# Designing a minibinder against GroES

A methionine on a strand near the C-terminus marks this site on co-chaperonin GroES from Francisella tularensis subsp. holarctica. Hydrophobic residues lie nearby, along with several acidic ones. The binder is a 69-residue miniprotein. Every structure and outcome here reflects how a prediction model sees the interface, and none comes from an experiment.

Target: MNIRPLQDRVLVRRAEEEKKSAGGIILTGNAQEKPSQGEVVAVGNGKKLDNGTTLPMDVKVGDKVLFGKYSGSEVKVGDETLLMMREEDIMGIIA

Starting binder: SEEEEERELGYEILRFLENGKIIIGRRQLRNAIRILEKAADEEDDRKIQKKFRKYIRRLKRELRREDNQ

Structure prediction before any mutation:
Amino acid sequence: MNIRPLQDRVLVRRAEEEKKSAGGIILTGNAQEKPSQGEVVAVGNGKKLDNGTTLPMDVKVGDKVLFGKYSGSEVKVGDETLLMMREEDIMGIIA
Amino acid sequence: SEEEEERELGYEILRFLENGKIIIGRRQLRNAIRILEKAADEEDDRKIQKKFRKYIRRLKRELRREDNQ
């Protein structure tokens, strides 16, 4: 299934915050206490203004982004749970 | 709470700025500065507060460069 964000919405795959350690240690870090990171999977065409102009998006597919943990709404796409949020919910692009 | 989450976001922004690992878009500069300033105002540790203020100054310089174009 394919979901296309409208206007200034962005579809984000939340980064895996648990372990990438070679030891396989389960990290119990409180995800609720940390802002979230993710990868942009899809972007809308931009916010439409009252005058009919469309503001271009600042983020693009593939960008790693930082956002607040309460940002976005969960959306199920196939077997994957992604986040739909507005571009304004994104604080920045992680290099 | 949402207020606690925003404060925590301020600390995450600071961490990424220290590591040179974040690019804050021009549309997010004012919001990022506001979040960082709020976290700095609530921070009791003077060394950490100075770190906040250092990066806030850098972001404000970047904002002024945008205004000069």

At the start, the binder's first helix lies against target P35, L66, M91 and I94, a short strand pairs with the target's backbone, and a second helix reaches target D58, E87 and M91. Each mutant is compared with the parent, the best design so far. Residues belong to the binder unless marked as target or GroES.

## 1. L9I+I22F+I24M

L9, in the first helix, rests against target P35, L66 and M91. On the strand, I22 touches target L66 and G92, while I24 grazes M91 and G92.

The mutant is less likely to bind, by the model, which cannot place it reliably. All three replacements are hydrophobic, so shape may be the problem, though no single one can be blamed.

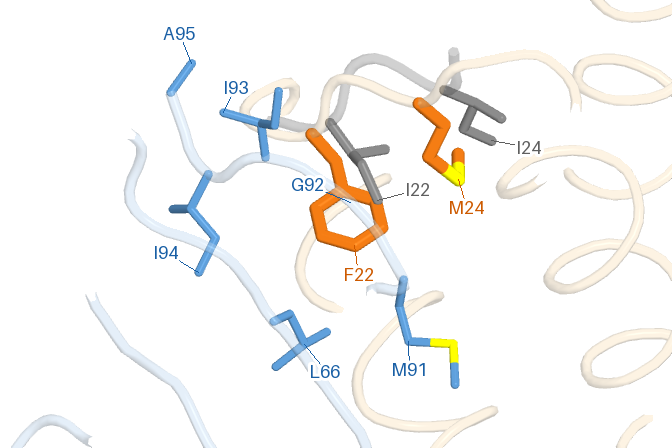
I22F and I24M near target L66, M91 and G92, with old side chains in gray, new ones in orange and target residues in blue. These views use one predicted model apiece and draw its polar contacts as dashes; the description keeps to bonds found in a majority of the models.

## 2. Q28E

Q28, in the second helix, leans on target M91.

Computed binding goes down, and no dependable pose emerges. Glutamate is about the same size but adds negative charge and cannot donate hydrogen bonds, probably a poor match for the acidic surroundings.

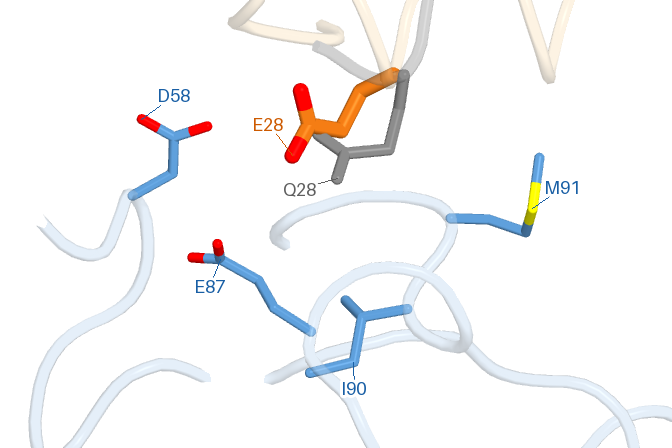
Q28E, laid onto the earlier design's pose, with target D58, E87, I90 and M91.

## 3. E12D+Q28Y

E12, in the first helix, touches target P35, and Q28 touches target M91.

The pair is predicted to be damaging, leaving the binder's placement uncertain. Aspartate may weaken the helix, or tyrosine may be too bulky for glutamine's place.

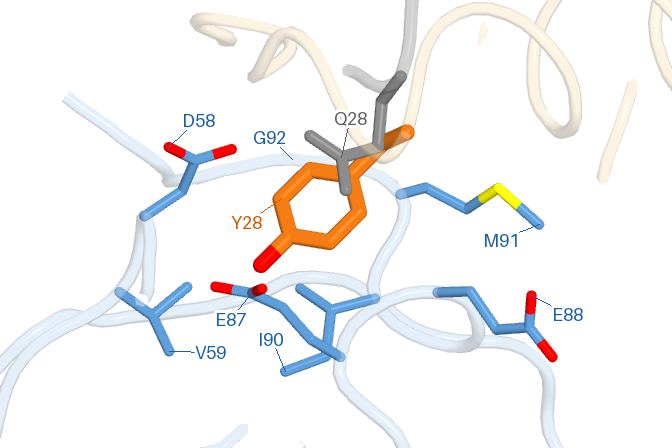
Q28Y with target E87, E88, I90 and M91.

## 4. N31F

N31, in the second helix, only brushes target M91.

The result is a predicted loss, with no trustworthy pose to explain it. An aromatic ring can pack well against methionine, but this one may lack room.

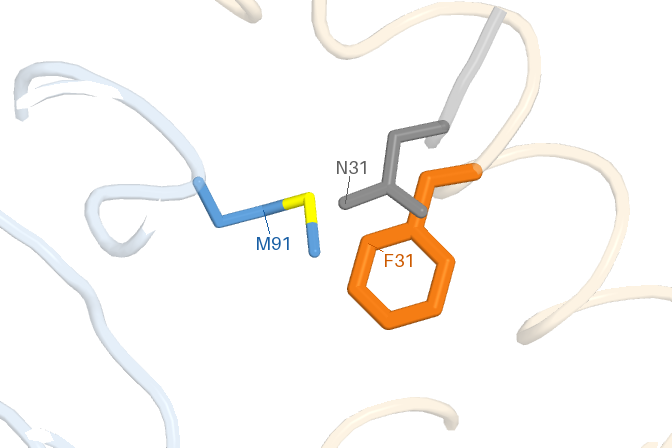
N31F beside target M91.

## 5. G25L

G25, in the loop after the strand, makes no lasting contact with GroES.

This mutation is predicted to be advantageous, and the mutant becomes the parent. L25 nestles against target I90 and I93 and forms a backbone hydrogen bond with target M91. Q28 gains a hydrogen bond to the backbone of target E88, and E5 gains one to target Y70, although L9 and I35 leave target M91. Leucine probably covers hydrophobic surface that glycine leaves bare, helping to extend the strand pairing.

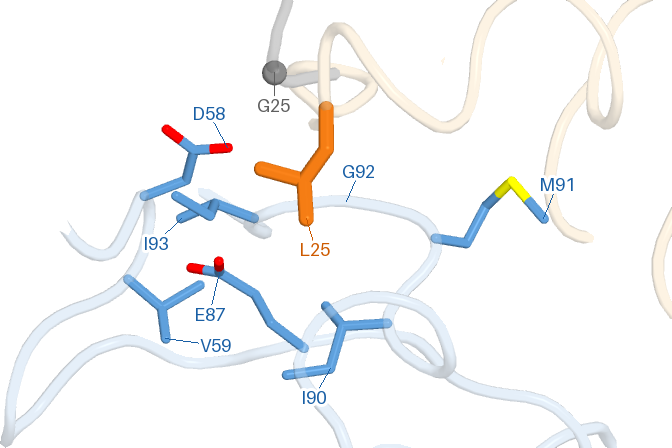
G25L among target V59, I90, M91 and I93.

## 6. Q28N

Q28 now hydrogen-bonds to the backbone of target E88 and I90 and lies against I90 and M91.

Shortening it is expected to hurt. N28 keeps those hydrogen bonds, but its packing shifts from target I90 to E88, and E5 loses its bond to target Y70. Alongside the glutamate result, this suggests that both glutamine's length and its neutral amide matter.

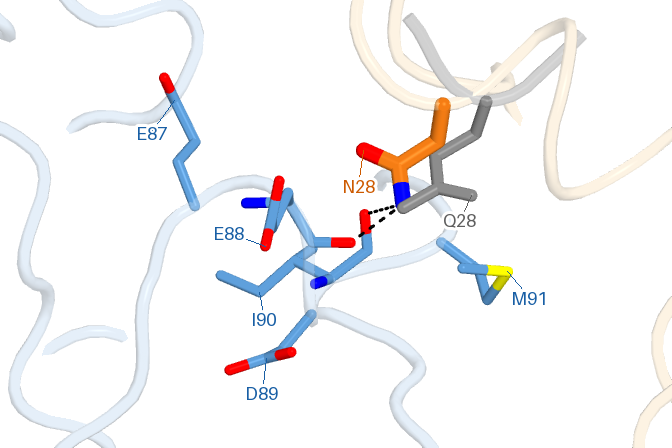
Q28N with target E88, I90 and M91.

## 7. E8N+L9M+I13M+R15E

All four positions are in the first helix. E8 skims target E33, L9 touches target L66, I13 touches target M91, and R15 has no regular partner.

Computed binding goes up, and all four mutations are carried forward. N8 hydrogen-bonds to the backbone of target E33 and meets P35. M9 spans target P35, L66 and F67, M13 stays on target M91, and E15 hydrogen-bonds to target S21. Flexible methionine and one less acid near target E33 may both contribute, even though E4 now sits close to that glutamate.

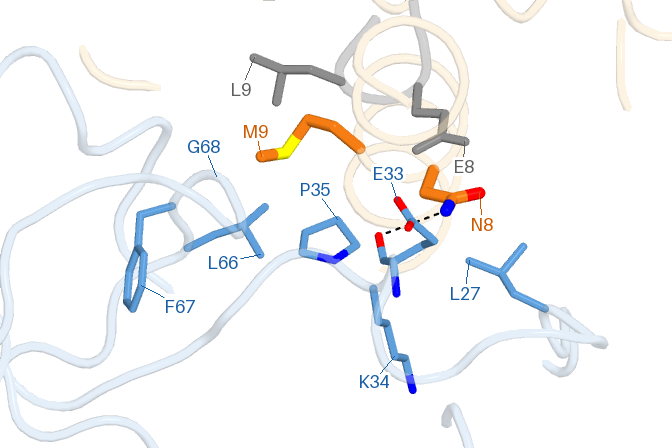
L9M and E8N with target E33, P35, L66 and F67.

## 8. E5Y+E15N+K21R+L25H

E5, early in the first helix, touches target K69 and Y70 and bonds to the K69 backbone. E15 bonds to target S21, and loop residue K21 pairs backbones with target A95. L25 covers target I90 and I93.

The model rates this mutant less likely to bind. Y5 gains packing and backbone hydrogen bonds around target E33 to S36 and F67 to K69, but N15 loses the bond to target S21, and R21 nears the like charge of target K64. H25 keeps its backbone bond while trading the target isoleucines for E87, and Q28 loses target I90. Uncovering that hydrophobic patch may outweigh the tyrosine's additions.

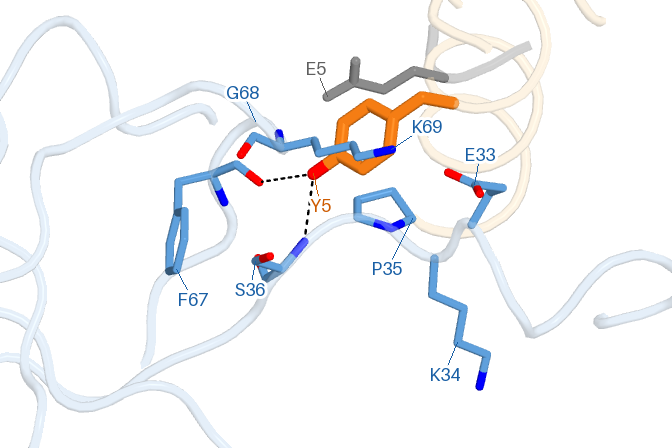
E5Y with target E33, K34, P35, S36, F67, G68 and K69.

## 9. E4Q+E5R+I23T

E4 sits near the like charge of target E33, and E5 contacts target K69 and Y70. On the strand, I23 pairs backbones with target I93.

A large predicted loss follows. T23 keeps the pairing, but Q4 has no stable contact and R5 only grazes target E33, K69 and Y70. N8 loses its bond to target E33, and M9 leaves target P35. The first helix appears to loosen, for reasons the contacts do not reveal.

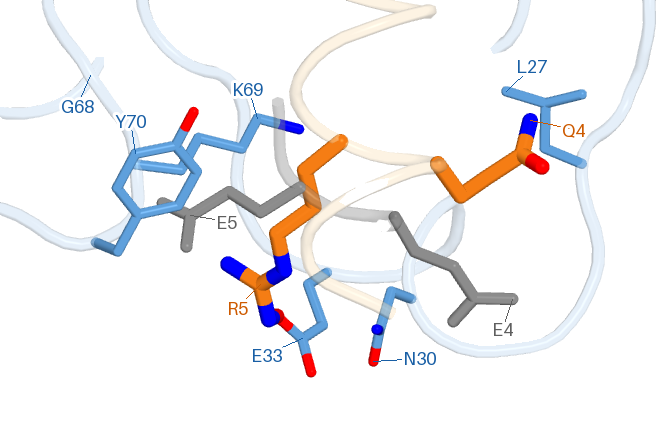
E5R and E4Q with target E33, K69 and Y70.

## 10. E5R+R27M

E5 again starts against target K69 and Y70. R27, in the second helix, forms salt bridges with target D58 and E87.

The pair brings a predicted gain and enters the parent. R5 now forms a salt bridge with target E33 and packs against Y70. M27 gives up the arginine's bridges to lie along target E87 and E88, and F16 gains contact with target L66. Exposed salt bridges can be worth little, which may make R27 replaceable. Since R5 scarcely engages in mutant 9, its fit seems to depend on the accompanying mutations.

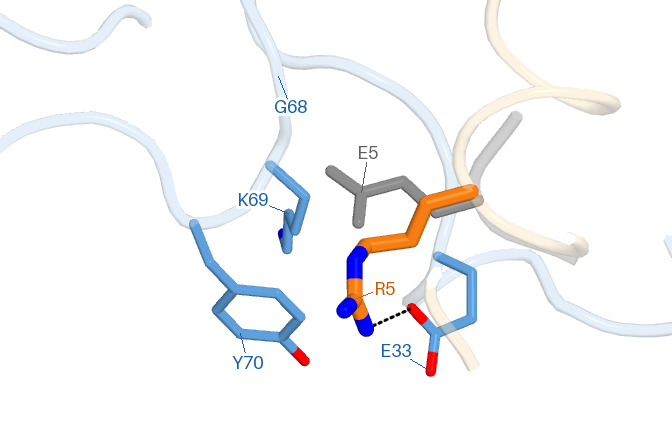
E5R with target E33, G68, K69 and Y70.

## 11. E4Q+E12A+I23T

E4 presses against the like-charged target E33. E12 bridges to target K34 and touches P35, while I23 pairs with target I93.

These mutations are expected to help, and all are kept. Q4 lightly touches target E33 without the repulsion, helix-friendly A12 retains target P35, and T23 preserves the pairing. The parent now holds every mutation of mutant 9, plus R27M and E12A, so that earlier predicted loss evidently depends on context.

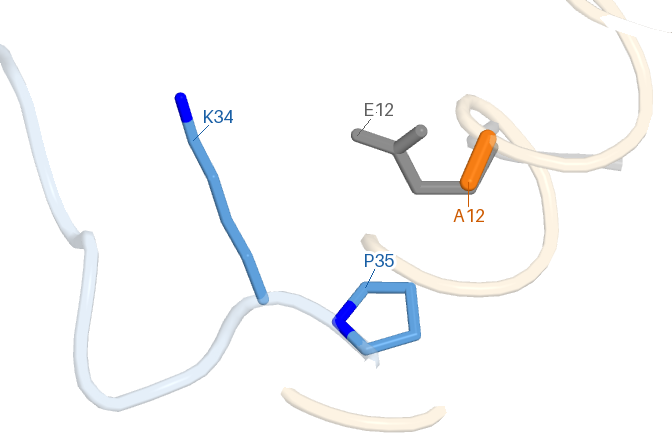
E12A beside target K34 and P35.

## 12. R5P+F16L+M27E+N31K

R5 contacts target E33 and Y70, and F16, in the first helix, covers target L66 and I94. M27 lies along target E87 and E88, and N31 brushes target M91.

The set is predicted to be tolerated, with no clear change, and the parent stays. P5 touches target E33 without a salt bridge, L16 keeps phenylalanine's partners, E27 nears the like charge of target D58, and K31 settles on target M91. S1 loses a backbone bond to target E33, and Q28 loses packing on target I90. Gains and losses may cancel.

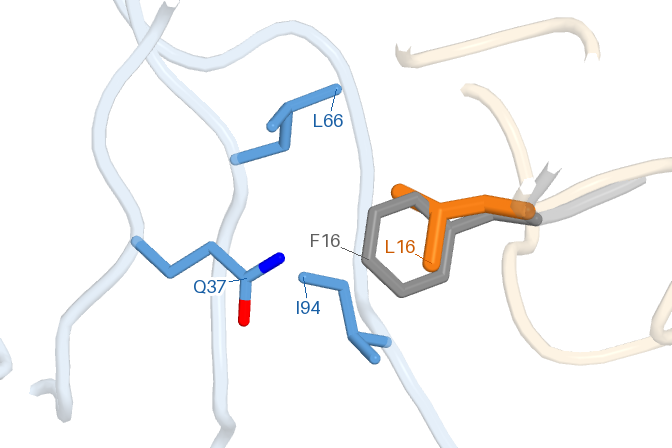
F16L with target Q37, L66 and I94.

## 13. F16L+E18S+R26P

F16 covers target L66 and I94, while E18, in the same helix, has no steady partner. R26, at the start of the second helix, bridges to target D58.

By the model, this mutant is more likely to bind, and it replaces the parent. L16 keeps the same partners, S18 remains free, and P26 just reaches target D58. The contacts do not explain the gain. Proline may stabilize the helix start, or leucine may fit more neatly.

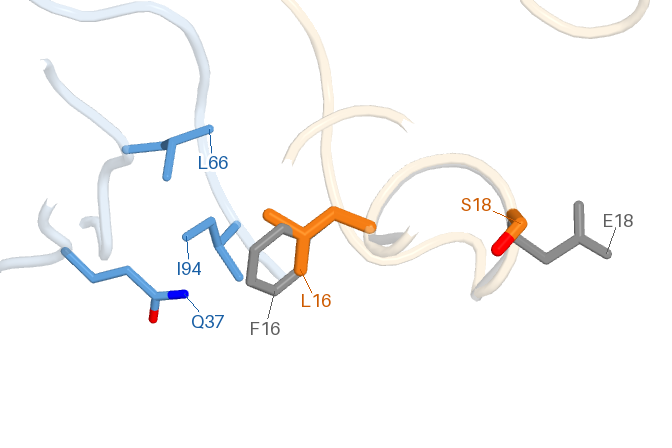
F16L and E18S with target Q37, L66 and I94.

## 14. M13I+L16F

M13 rests on target M91, and L16 on target L66 and I94. Both mutations restore starting residues.

Computed binding drops sharply. I13 and F16 keep those partners, while L14 gains contact with target I25 and E15 bonds to target S21. However, M9 leaves target M91, and Q28 loses its backbone bond to target I90. The stiffer isoleucine and larger ring may together shift the helix, though neither is tested alone.

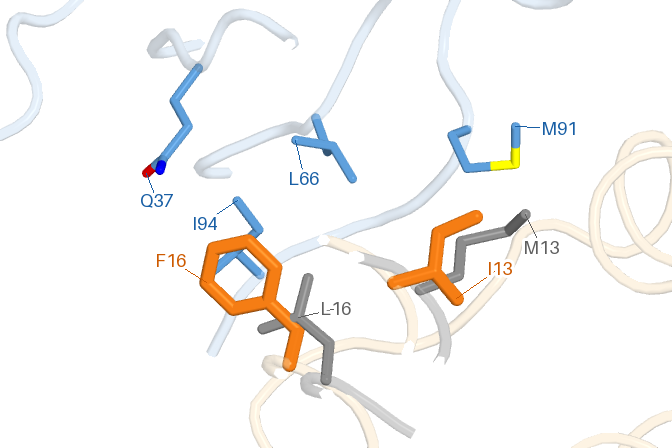
L16F and M13I with target L66, M91 and I94.

## 15. S1R+K21Y

S1, at the N-terminus, makes a backbone hydrogen bond to target E33, and K21 pairs backbones with target A95.

The combination is predicted to be damaging. R1 finds no steady partner, while Y21 keeps the pairing. The lost N-terminal bond may contribute, although mutant 12 sheds it without a net predicted loss.

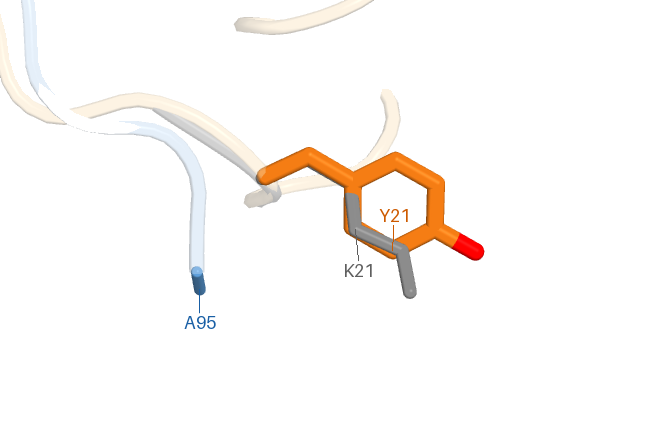
K21Y beside target A95.

## 16. R5S+K21M+A32E

R5 bridges to target E33 and touches Y70, and K21 pairs with target A95. A32, in the second helix, grazes target M91.

The predicted loss is large, and no convincing pose remains. Mutant 12 tolerates losing the R5 bridge, so that alone may not explain it. Placing a charged glutamate near target M91 is another possible cause.

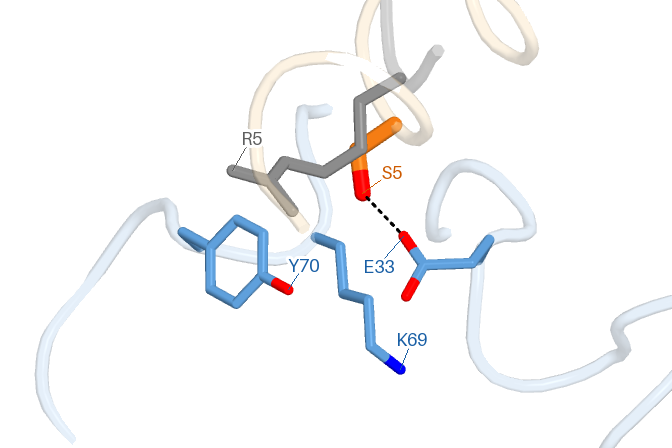
R5S with target E33, K69 and Y70.

## The best design

Mutant 13 is the overall best, with a confidently modelled interface and a large predicted gain over the start.

Final binder: SEEQRERNMGYAMLELLSNGKITILPMQLRNAIRILEKAADEEDDRKIQKKFRKYIRRLKRELRREDNQ

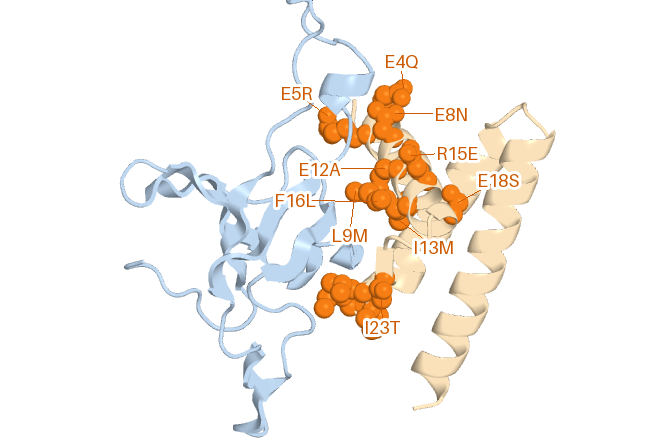
The whole final complex, with the target in pale blue, the binder in pale orange and side chains that differ from the start as orange spheres.

## What this target wants

The predictions favor backbone pairing from binder positions 21, 23 and 25 to target A95, I93 and M91, flanked by hydrophobic packing. The clearest single gain is leucine at 25, covering target V59, I90 and I93. Glutamine at 28, bonded to the backbone of target E88 and I90, is preferred to glutamate or asparagine.

Evidence elsewhere comes from combined mutations. It favors flexible or aliphatic side chains at M9, M13, L16 and I22 over the patch formed by target P35, L66, F67, M91 and I94, with a small A12 against P35. Near target E33, it favors neutral amides at 4 and 8 and, depending on context, arginine at 5. The salt bridges from binder positions 12, 26 and 27 appear dispensable.

The predictions argue against acid at 28 and phenylalanine at 31 and, less directly, against a polar residue at 25 or restoring I13 and F16 together. They favor combinations that preserve the hydrophobic packing and strand pairing over those that simply add contacts.